An arginine projects from a helix of the target, a MerR family transcriptional regulator from Pseudomonadota, offering both a charged tip and a long hydrocarbon stem. The binder is a 63-residue helical minibinder.

Target sequence: MKINQLSKLTNVLSKTIRYYEDVGLLPKASRNSNGYREYRSSDVDNLIFIRRCRELQIPLEKIKILIQVQTDTSSSCSEVDLLIKQQLENVRETINELSLLEKTLHTLAKSCSNDIVGECEILKNLKQ

Starting binder: NPLLRAYAILQIDDEDKFKNEVVDFADELFAPSDDDDDDDDEEYYAYKNLIDTIIAIYKILKQ

Predicted complex (target, then binder):
Amino acid sequence: MKINQLSKLTNVLSKTIRYYEDVGLLPKASRNSNGYREYRSSDVDNLIFIRRCRELQIPLEKIKILIQVQTDTSSSCSEVDLLIKQQLENVRETINELSLLEKTLHTLAKSCSNDIVGECEILKNLKQ
Amino acid sequence: NPLLRAYAILQIDDEDKFKNEVVDFADELFAPSDDDDDDDDEEYYAYKNLIDTIIAIYKILKQ
Repeated sequence: MKINQLSKLTNVLSKTIRYYEDVGLLPKASRNSNGYREYRSSDVDNLIFIRRCRELQIPLEKIKILIQVQTDTSSSCSEVDLLIKQQLENVRETINELSLLEKTLHTLAKSCSNDIVGECEILKNLKQ
Repeated sequence: NPLLRAYAILQIDDEDKFKNEVVDFADELFAPSDDDDDDDDEEYYAYKNLIDTIIAIYKILKQ
């Protein structure tokens, strides 16, 4: 697939994909017989992984390490284990924050007037 | 103001956070492109040069 299709599938700008290749976060794409960059379904999976890591505030250099571990199953486990444990803790903290938000919303929904949704300003603001 | 934001980004002490902020800054300044896979894309080189310039200045400031 071409870079613009990869961009649409992953919600990553084509310029950002090219930048990831230039800085070594992604391998350089193969070229087809017409000289265009050619990408595979594994590149979609890699870019979705990178996007998720960026959303979790994982630094680019740590993402580079995580991708290298996925491609080299014989890597040293001690350094990778520490990095994975740190990222699991970050994910756990995010889950806890989302769980707290869910409880707050549930409490607010229970405190609204029963049958008059129009009088519950909190539910109106949250649904907007 | 892009210049004020670039200045604020240069003040970040954590280099990993700095690099993430520079990429985010560049992504916000540049619109999506539907252009084909062409290496002479002037907009891509403007994008990359912005990032590289900010990083080069940061390295000089943090010597």

All structures and binding effects here are computed predictions, not measurements. Substitutions are always in the binder, and each variant is made from the best design so far.

## Variant 1

Q: The starting binder has no reliable pose, so its contacts are unknown. Which direction does predicted affinity move with V23W in helix 2 and I51W in helix 3?

A: Downward. This variant cannot be placed reliably either, so no contact explains the decline.

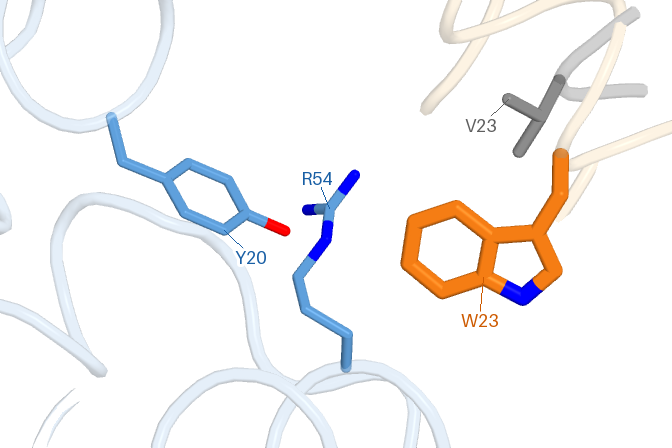
V23W near target Tyr20 and Arg54, with the old side chain gray, the new one orange and target residues blue. Dashes in these pictures mark polar contacts in a single prediction; the text counts only contacts that most of the models share.

## Variant 2

Q: Would you expect D34S in a loop and Y44Q in helix 3 to help the starting binder engage the target?

A: No, they are predicted to hinder engagement. The pose remains too uncertain to show why.

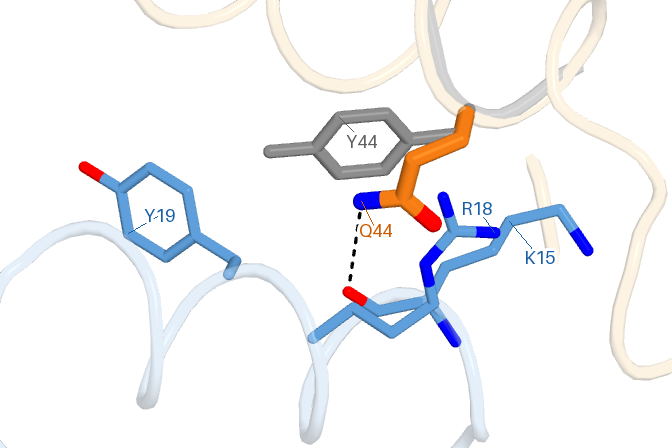
Y44Q near target Lys15, Arg18 and Tyr19.

## Variant 3

Q: Do N20Q in helix 2 and Y45E in helix 3 leave the starting binder's affinity intact?

A: No, predicted affinity drops, again without dependable contacts to interpret. The start remains the best design so far.

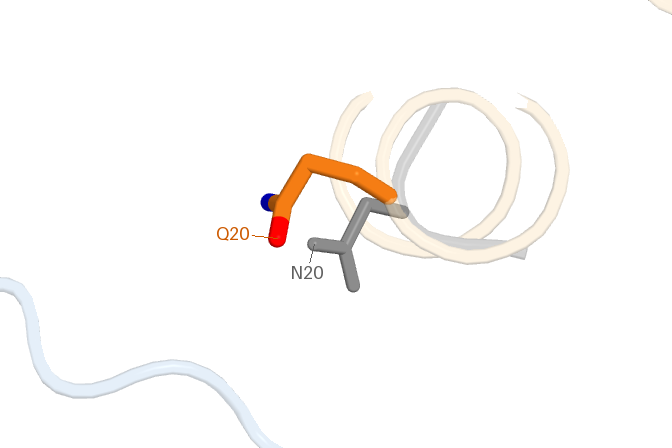
N20Q, with no target residue close enough to draw.

## Variant 4

Q: Which direction does predicted affinity move with D27E in helix 2 and E43G in helix 3?

A: Upward, and both substitutions are carried forward. A credible pose emerges, with Glu27 resting against target Thr16, hydrogen-bonding to target Tyr20 and forming a salt bridge with target Arg54. Gly43 only grazes target Lys15. Glutamate's extra methylene may provide useful reach, though either substitution could be responsible.

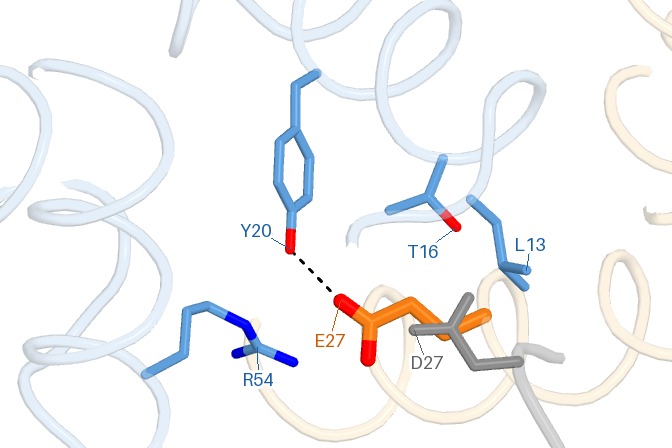
D27E among target Leu13, Thr16, Tyr20 and Arg54.

## Variant 5

Q: Binder Asn20 hydrogen-bonds to the backbone of target Ile58 and Leu60, while Val23 touches target Arg54 and Leu60. Would you expect N20F and V23L to help engagement?

A: Yes, they are predicted to help, and both are kept. Phe20 lies against target Arg54 and the stretch from Gln57 to Leu60, and Leu23 meets target Tyr19 and Arg54. Glu27 switches its hydrogen bond to target Thr16. Burying more nonpolar surface probably outweighs the lost polar contacts, which include binder Lys19's salt bridge to target Glu61.

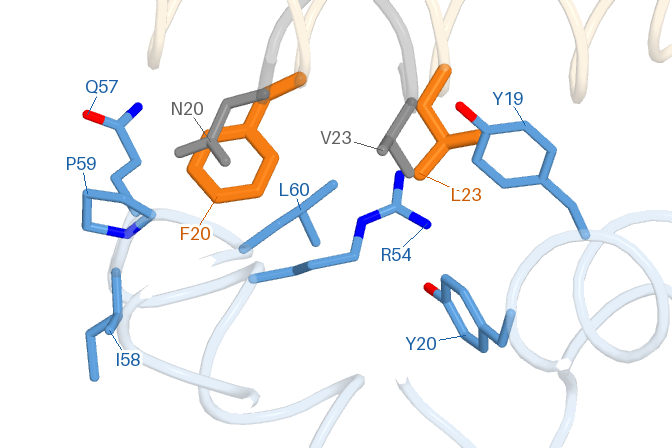
N20F and V23L with target Tyr19, Arg54 and Gln57 through Leu60.

## Variant 6

Q: Binder Phe20, Leu23 and Glu27 all contact target Arg54, and Gly43 skims target Lys15. Do F20N, L23I, E27D and G43D leave affinity intact?

A: No, predicted affinity drops sharply, and the variant is discarded. The binder shifts, Asn20 lacks the ring's broad contact, and Asp27 makes no salt bridge to target Arg54. Both losses plausibly matter, but the four substitutions cannot be separated.

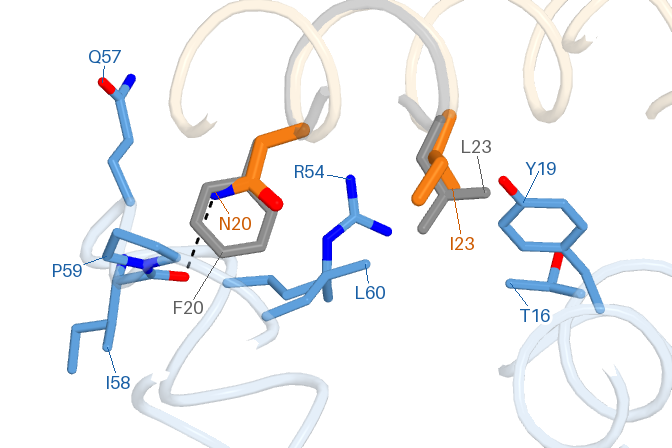
F20N and L23I with target Thr16, Tyr19, Arg54 and Gln57 through Leu60.

## Variant 7

Q: Binder Asp24 and Glu27 both form salt bridges with target Arg54. Which direction does predicted affinity move with D24Y and E27Y?

A: Steeply downward, so neither is kept. No trustworthy pose remains. Bulky, neutral rings probably cannot replace the two negative charges beside the arginine.

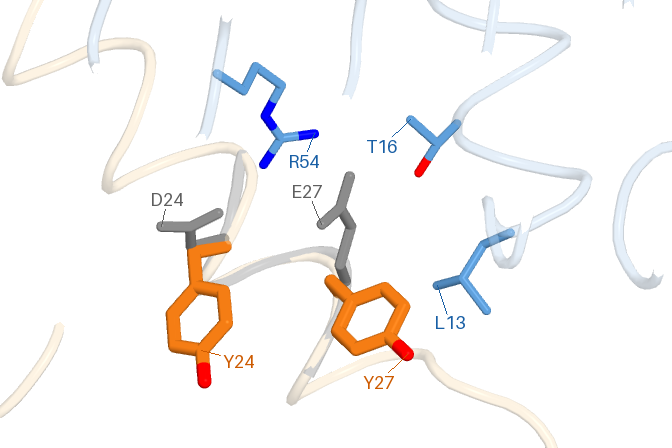
E27Y and D24Y near target Leu13, Thr16 and Arg54.

## Variant 8

Q: Binder Asp16 touches target Pro59, Asp41 pairs with target Arg18, and Leu23 and Tyr47 both lean on target Tyr19. Would you expect D16E, L23Y, D41Y and Y47M to help engagement?

A: No, they are predicted to hinder it severely, and all are dropped. The binder can no longer be placed reliably. Crowding at position 23 and removal of Asp41's charge are possible causes.

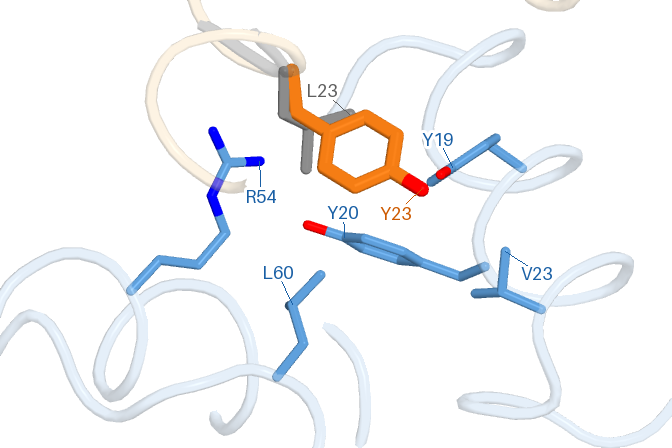
L23Y among target Tyr19, Tyr20, Val23, Arg54 and Leu60.

## Variant 9

Q: Binder Asp16 touches target Pro59, and Tyr47 lies against target Lys15, Thr16 and Tyr19, hydrogen-bonding to the threonine. Do D16Y and Y47F leave affinity intact?

A: No, predicted affinity falls a long way, and the pair is rejected. With the pose now uncertain, contacts cannot say whether the added ring or the missing hydroxyl is responsible.

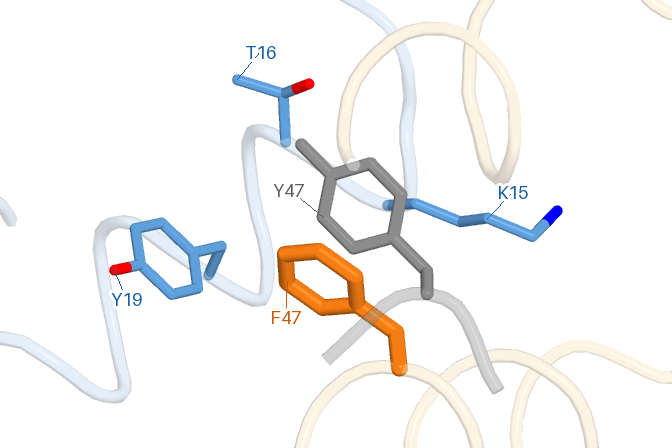
Y47F beside target Lys15, Thr16 and Tyr19.

## Variant 10

Q: Binder Glu27 links target Thr16 and Arg54, Pro32 touches target Leu13, and binder Asp36 and Lys59 have no steady partners. Which direction does predicted affinity move with E27D, P32A, D36G and K59R?

A: Far downward, and none is retained. No dependable pose is found. Shortening Glu27 is a suspect, since variant 6 shares that substitution, but neither variant isolates it.

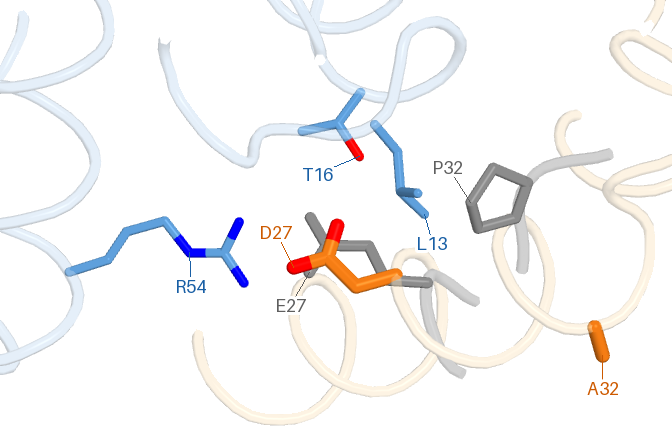
E27D and P32A near target Leu13, Thr16 and Arg54.

## Variant 11

Q: Binder Asp24 forms a salt bridge with target Arg54, and Tyr47 hydrogen-bonds to target Thr16. Would you expect D24N and Y47F to help engagement?

A: Yes, they are predicted to help, giving a new best design so far. Asn24 holds target Arg54 through a hydrogen bond, and Phe47 still covers target Lys15, Thr16 and Tyr19. The charge at 24 and the hydroxyl at 47 thus seem dispensable, which points toward D16Y as the problem in variant 9.

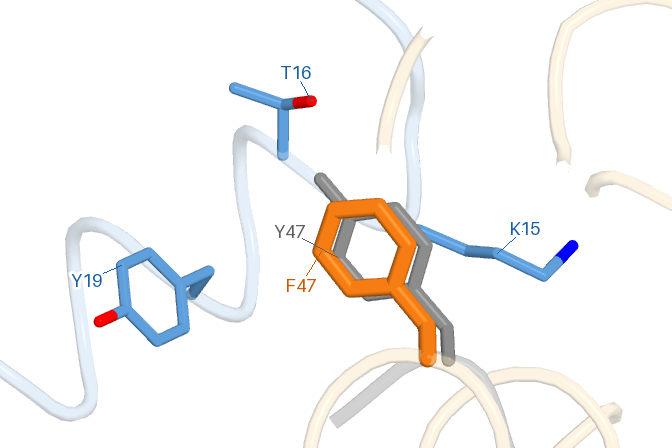
Y47F with target Lys15, Thr16 and Tyr19.

## Variant 12

Q: Binder Phe20 now rests on target Arg54, Gln57 and Ile58, while Gly43 brushes target Lys15. Do F20N and G43D leave affinity intact?

A: No, predicted affinity drops heavily, so both are set aside. Asn20 offers a hydrogen bond to target Arg54 in place of the ring's packing, and Glu27 loses its hold on target Leu13 and Thr16. Asp43 hardly meets the target, but its charge could be unfavorable in an already acidic stretch of binder.

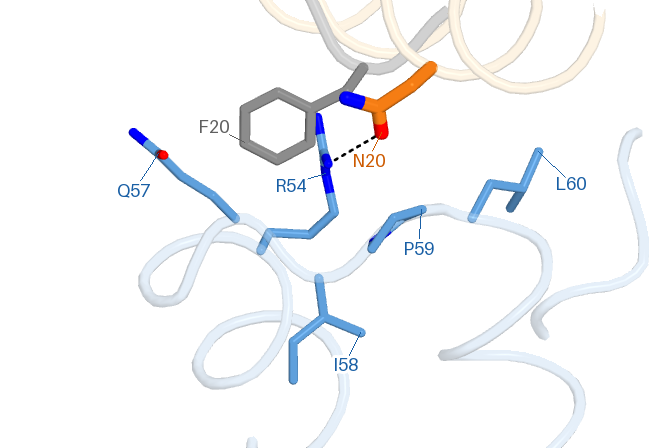
F20N beside target Arg54 and Gln57 through Leu60.

## Variant 13

Q: Binder Phe20 contacts target Arg54, Gln57 and Ile58, and Glu27 contacts target Leu13, Thr16 and Arg54. Which direction does predicted affinity move with F20Y and E27D?

A: Sharply downward, and neither is adopted. The new tyrosine hydrogen-bonds to the backbone of target Arg54 but leaves Ile58. Asp27 keeps the hydrogen bond and salt bridge but leaves target Leu13. Polar contacts apparently do not make up for the lost nonpolar ones.

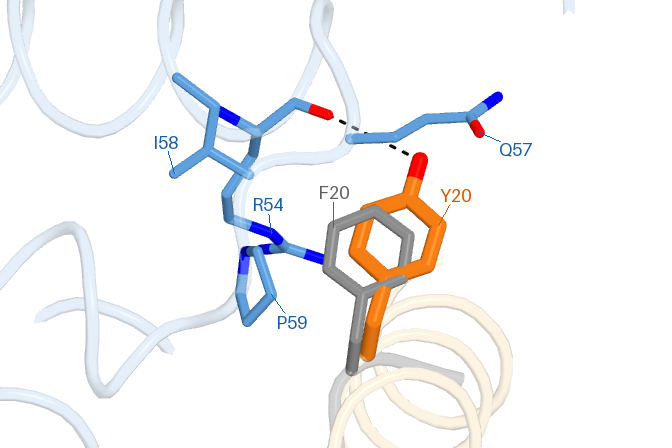
F20Y beside target Arg54, Gln57, Ile58 and Pro59.

## Variant 14

Q: Binder Phe20 lies across target Arg54, Gln57 and Ile58, while Ala31 just reaches target Leu13. Would you expect F20A and A31Y to help engagement?

A: No, predicted engagement seems about the same, and the best design so far stands. Ala20 scarcely contacts target Arg54, and Tyr31 only grazes target Leu13, so these contacts do not explain why losing the ring is tolerated. Position 20 may accept a small nonpolar group more readily than a polar one, or Tyr31 may compensate.

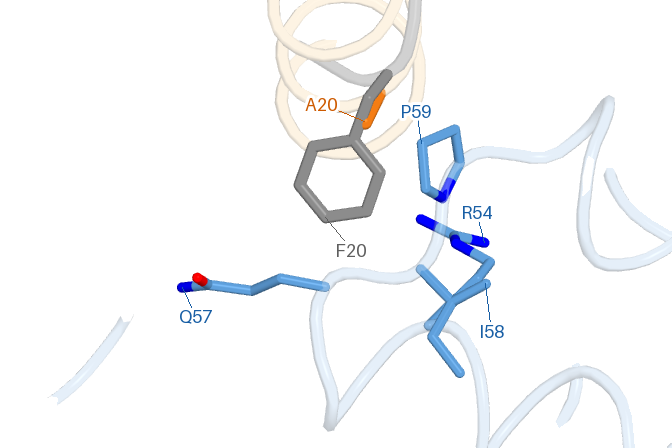
F20A beside target Arg54, Gln57, Ile58 and Pro59.

## Variant 15

Q: Binder Asp16 touches target Pro59 and Glu61, Asp36 pairs with target Lys15, and binder Arg5 and Asp39 lack steady partners. Do R5E, D16E, D36G and D39N leave affinity intact?

A: No, predicted affinity actually increases, and all four are carried forward. Glu16 touches only target Pro59, Gly36 and Asn39 make glancing contacts, and Glu5 has no lasting one. Binder Asp34 gains contact with target Leu13 and a hydrogen bond to the backbone of target Ser14. Glycine may let the loop settle closer, and losing contact with target Glu61 may ease repulsion, but neither effect is isolated.

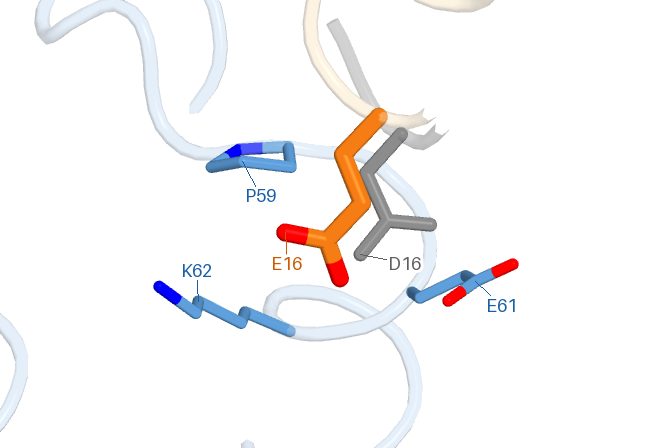
D16E near target Pro59, Glu61 and Lys62.

## Variant 16

Q: Binder Glu16 touches target Pro59, Leu23 and Phe47 meet target Tyr19, and Asp38 forms salt bridges with target Arg31 and Arg37. Which direction does predicted affinity move with E16D, L23R, D38E and F47L?

A: Far downward, so the variant is abandoned. Its pose is unreliable. Arg23 would bring positive charge next to target Arg54, although lengthening Asp38 or removing the ring at 47 could also hurt.

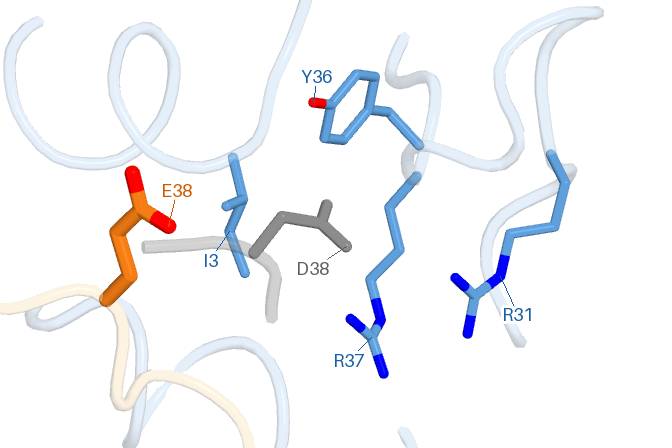
D38E among target Ile3, Arg31, Tyr36 and Arg37.

## Variant 17

Q: Binder Asp13 and Lys59 make no consistent contact with the target. Would you expect D13E and K59R to help engagement?

A: No, modeled engagement seems unaffected, and neither is kept. Both new residues preserve their charge and stay off the interface, which probably explains the indifference.

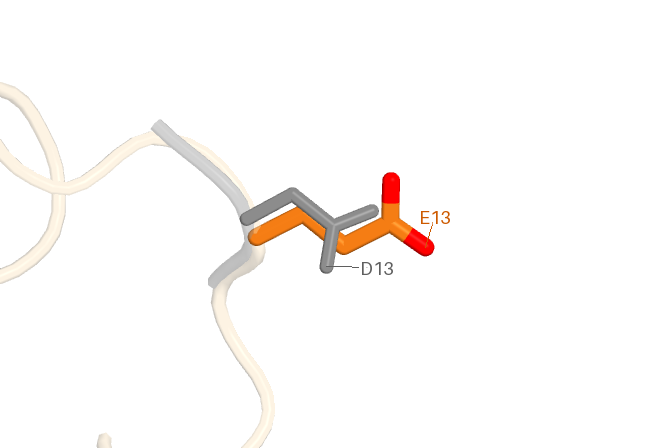
D13E, with no target residue near enough to show.

## Variant 18

Q: Binder Lys59 and Lys62, at the end of helix 3, have no regular target partners. Do K59R and K62R leave affinity intact?

A: Yes, predicted affinity is essentially intact, and the lysines stay. Neither arginine finds a steady partner. Binder Tyr44 adds a hydrogen bond to the backbone of target Tyr19, without evident benefit.

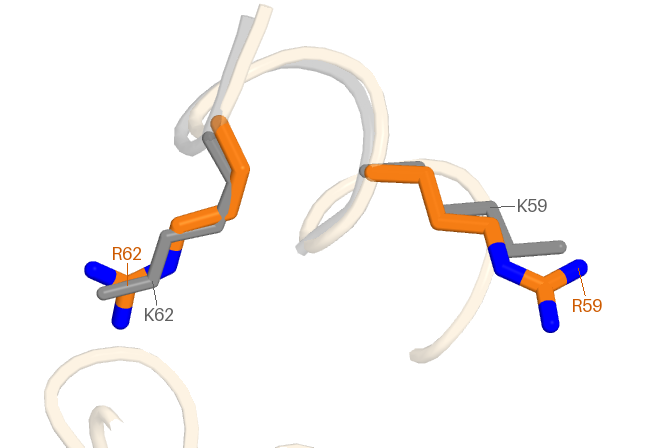
K59R and K62R, with no target residue close enough to draw.

## Variant 19

Q: Binder Asn24 hydrogen-bonds to target Arg54, and Asp34 engages target Leu13, Ser14 and Lys15. Which direction does predicted affinity move with N24L and D34E?

A: Nowhere; it roughly stays put, and the pair is not adopted. Leu24 gives up the hydrogen bond, while Glu34 retains most of aspartate's contacts, including the salt bridge to target Lys15. The bond from position 24 therefore appears optional.

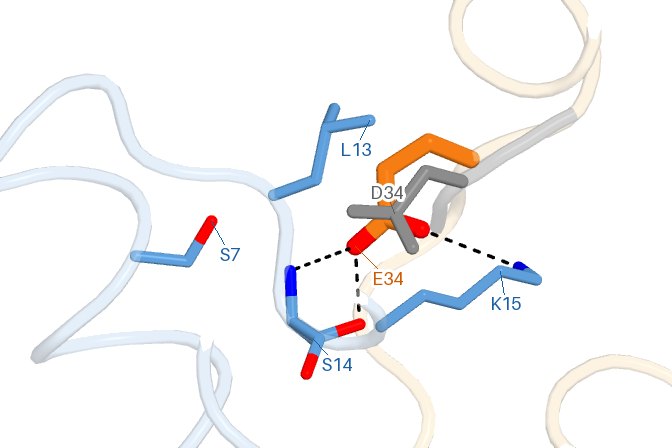
D34E beside target Ser7, Leu13, Ser14 and Lys15.

## What the target favors

The best design overall is variant 15, predicted to bind far better than the start and modeled with a confident interface. It carries R5E, D16E, N20F, V23L, D24N, D27E, D36G, D39N, E43G and Y47F.

Final binder: NPLLEAYAILQIDDEEKFKFEVLNFAEELFAPSDDGDDNDDEGYYAFKNLIDTIIAIYKILKQ

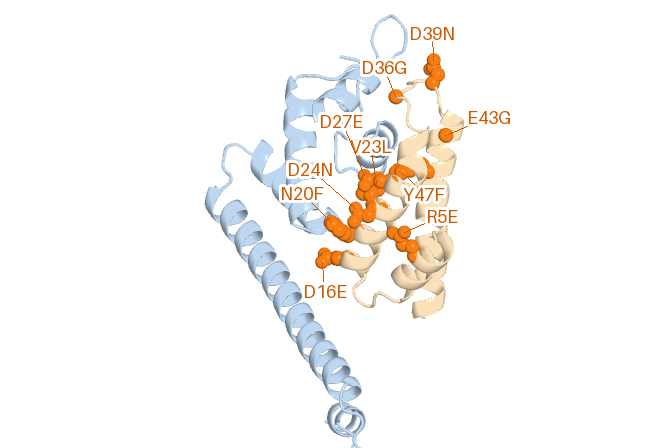
The final complex, with the target pale blue, the binder pale orange and side chains that differ from the start as orange spheres.

Along binder helix 2, the predictions favor surrounding target Arg54 with nonpolar packing and an acid. Phe20 and Leu23 supply the packing, while Glu27 forms the salt bridge and also reaches target Leu13 and Thr16. Alanine at 20 is tolerated alongside A31Y, and position 24 needs no charge.

In the loop and early helix 3, the favored design sets acids against basic residues: Asp34 and Asp40 with target Lys15, Asp38 with target Arg31 and Arg37, and Asp41 with target Arg18. Binder Tyr44, Phe47, Lys48 and Ile51 then gather around target Tyr19, with the ring at 47 needing no hydroxyl.

Because substitutions always come in groups, the cautions are inferences. The predictions disfavor aspartate or tyrosine at binder position 27, polar residues at 20, large aromatics or arginine at 23, tyrosine at 16, and possibly an acid at 43.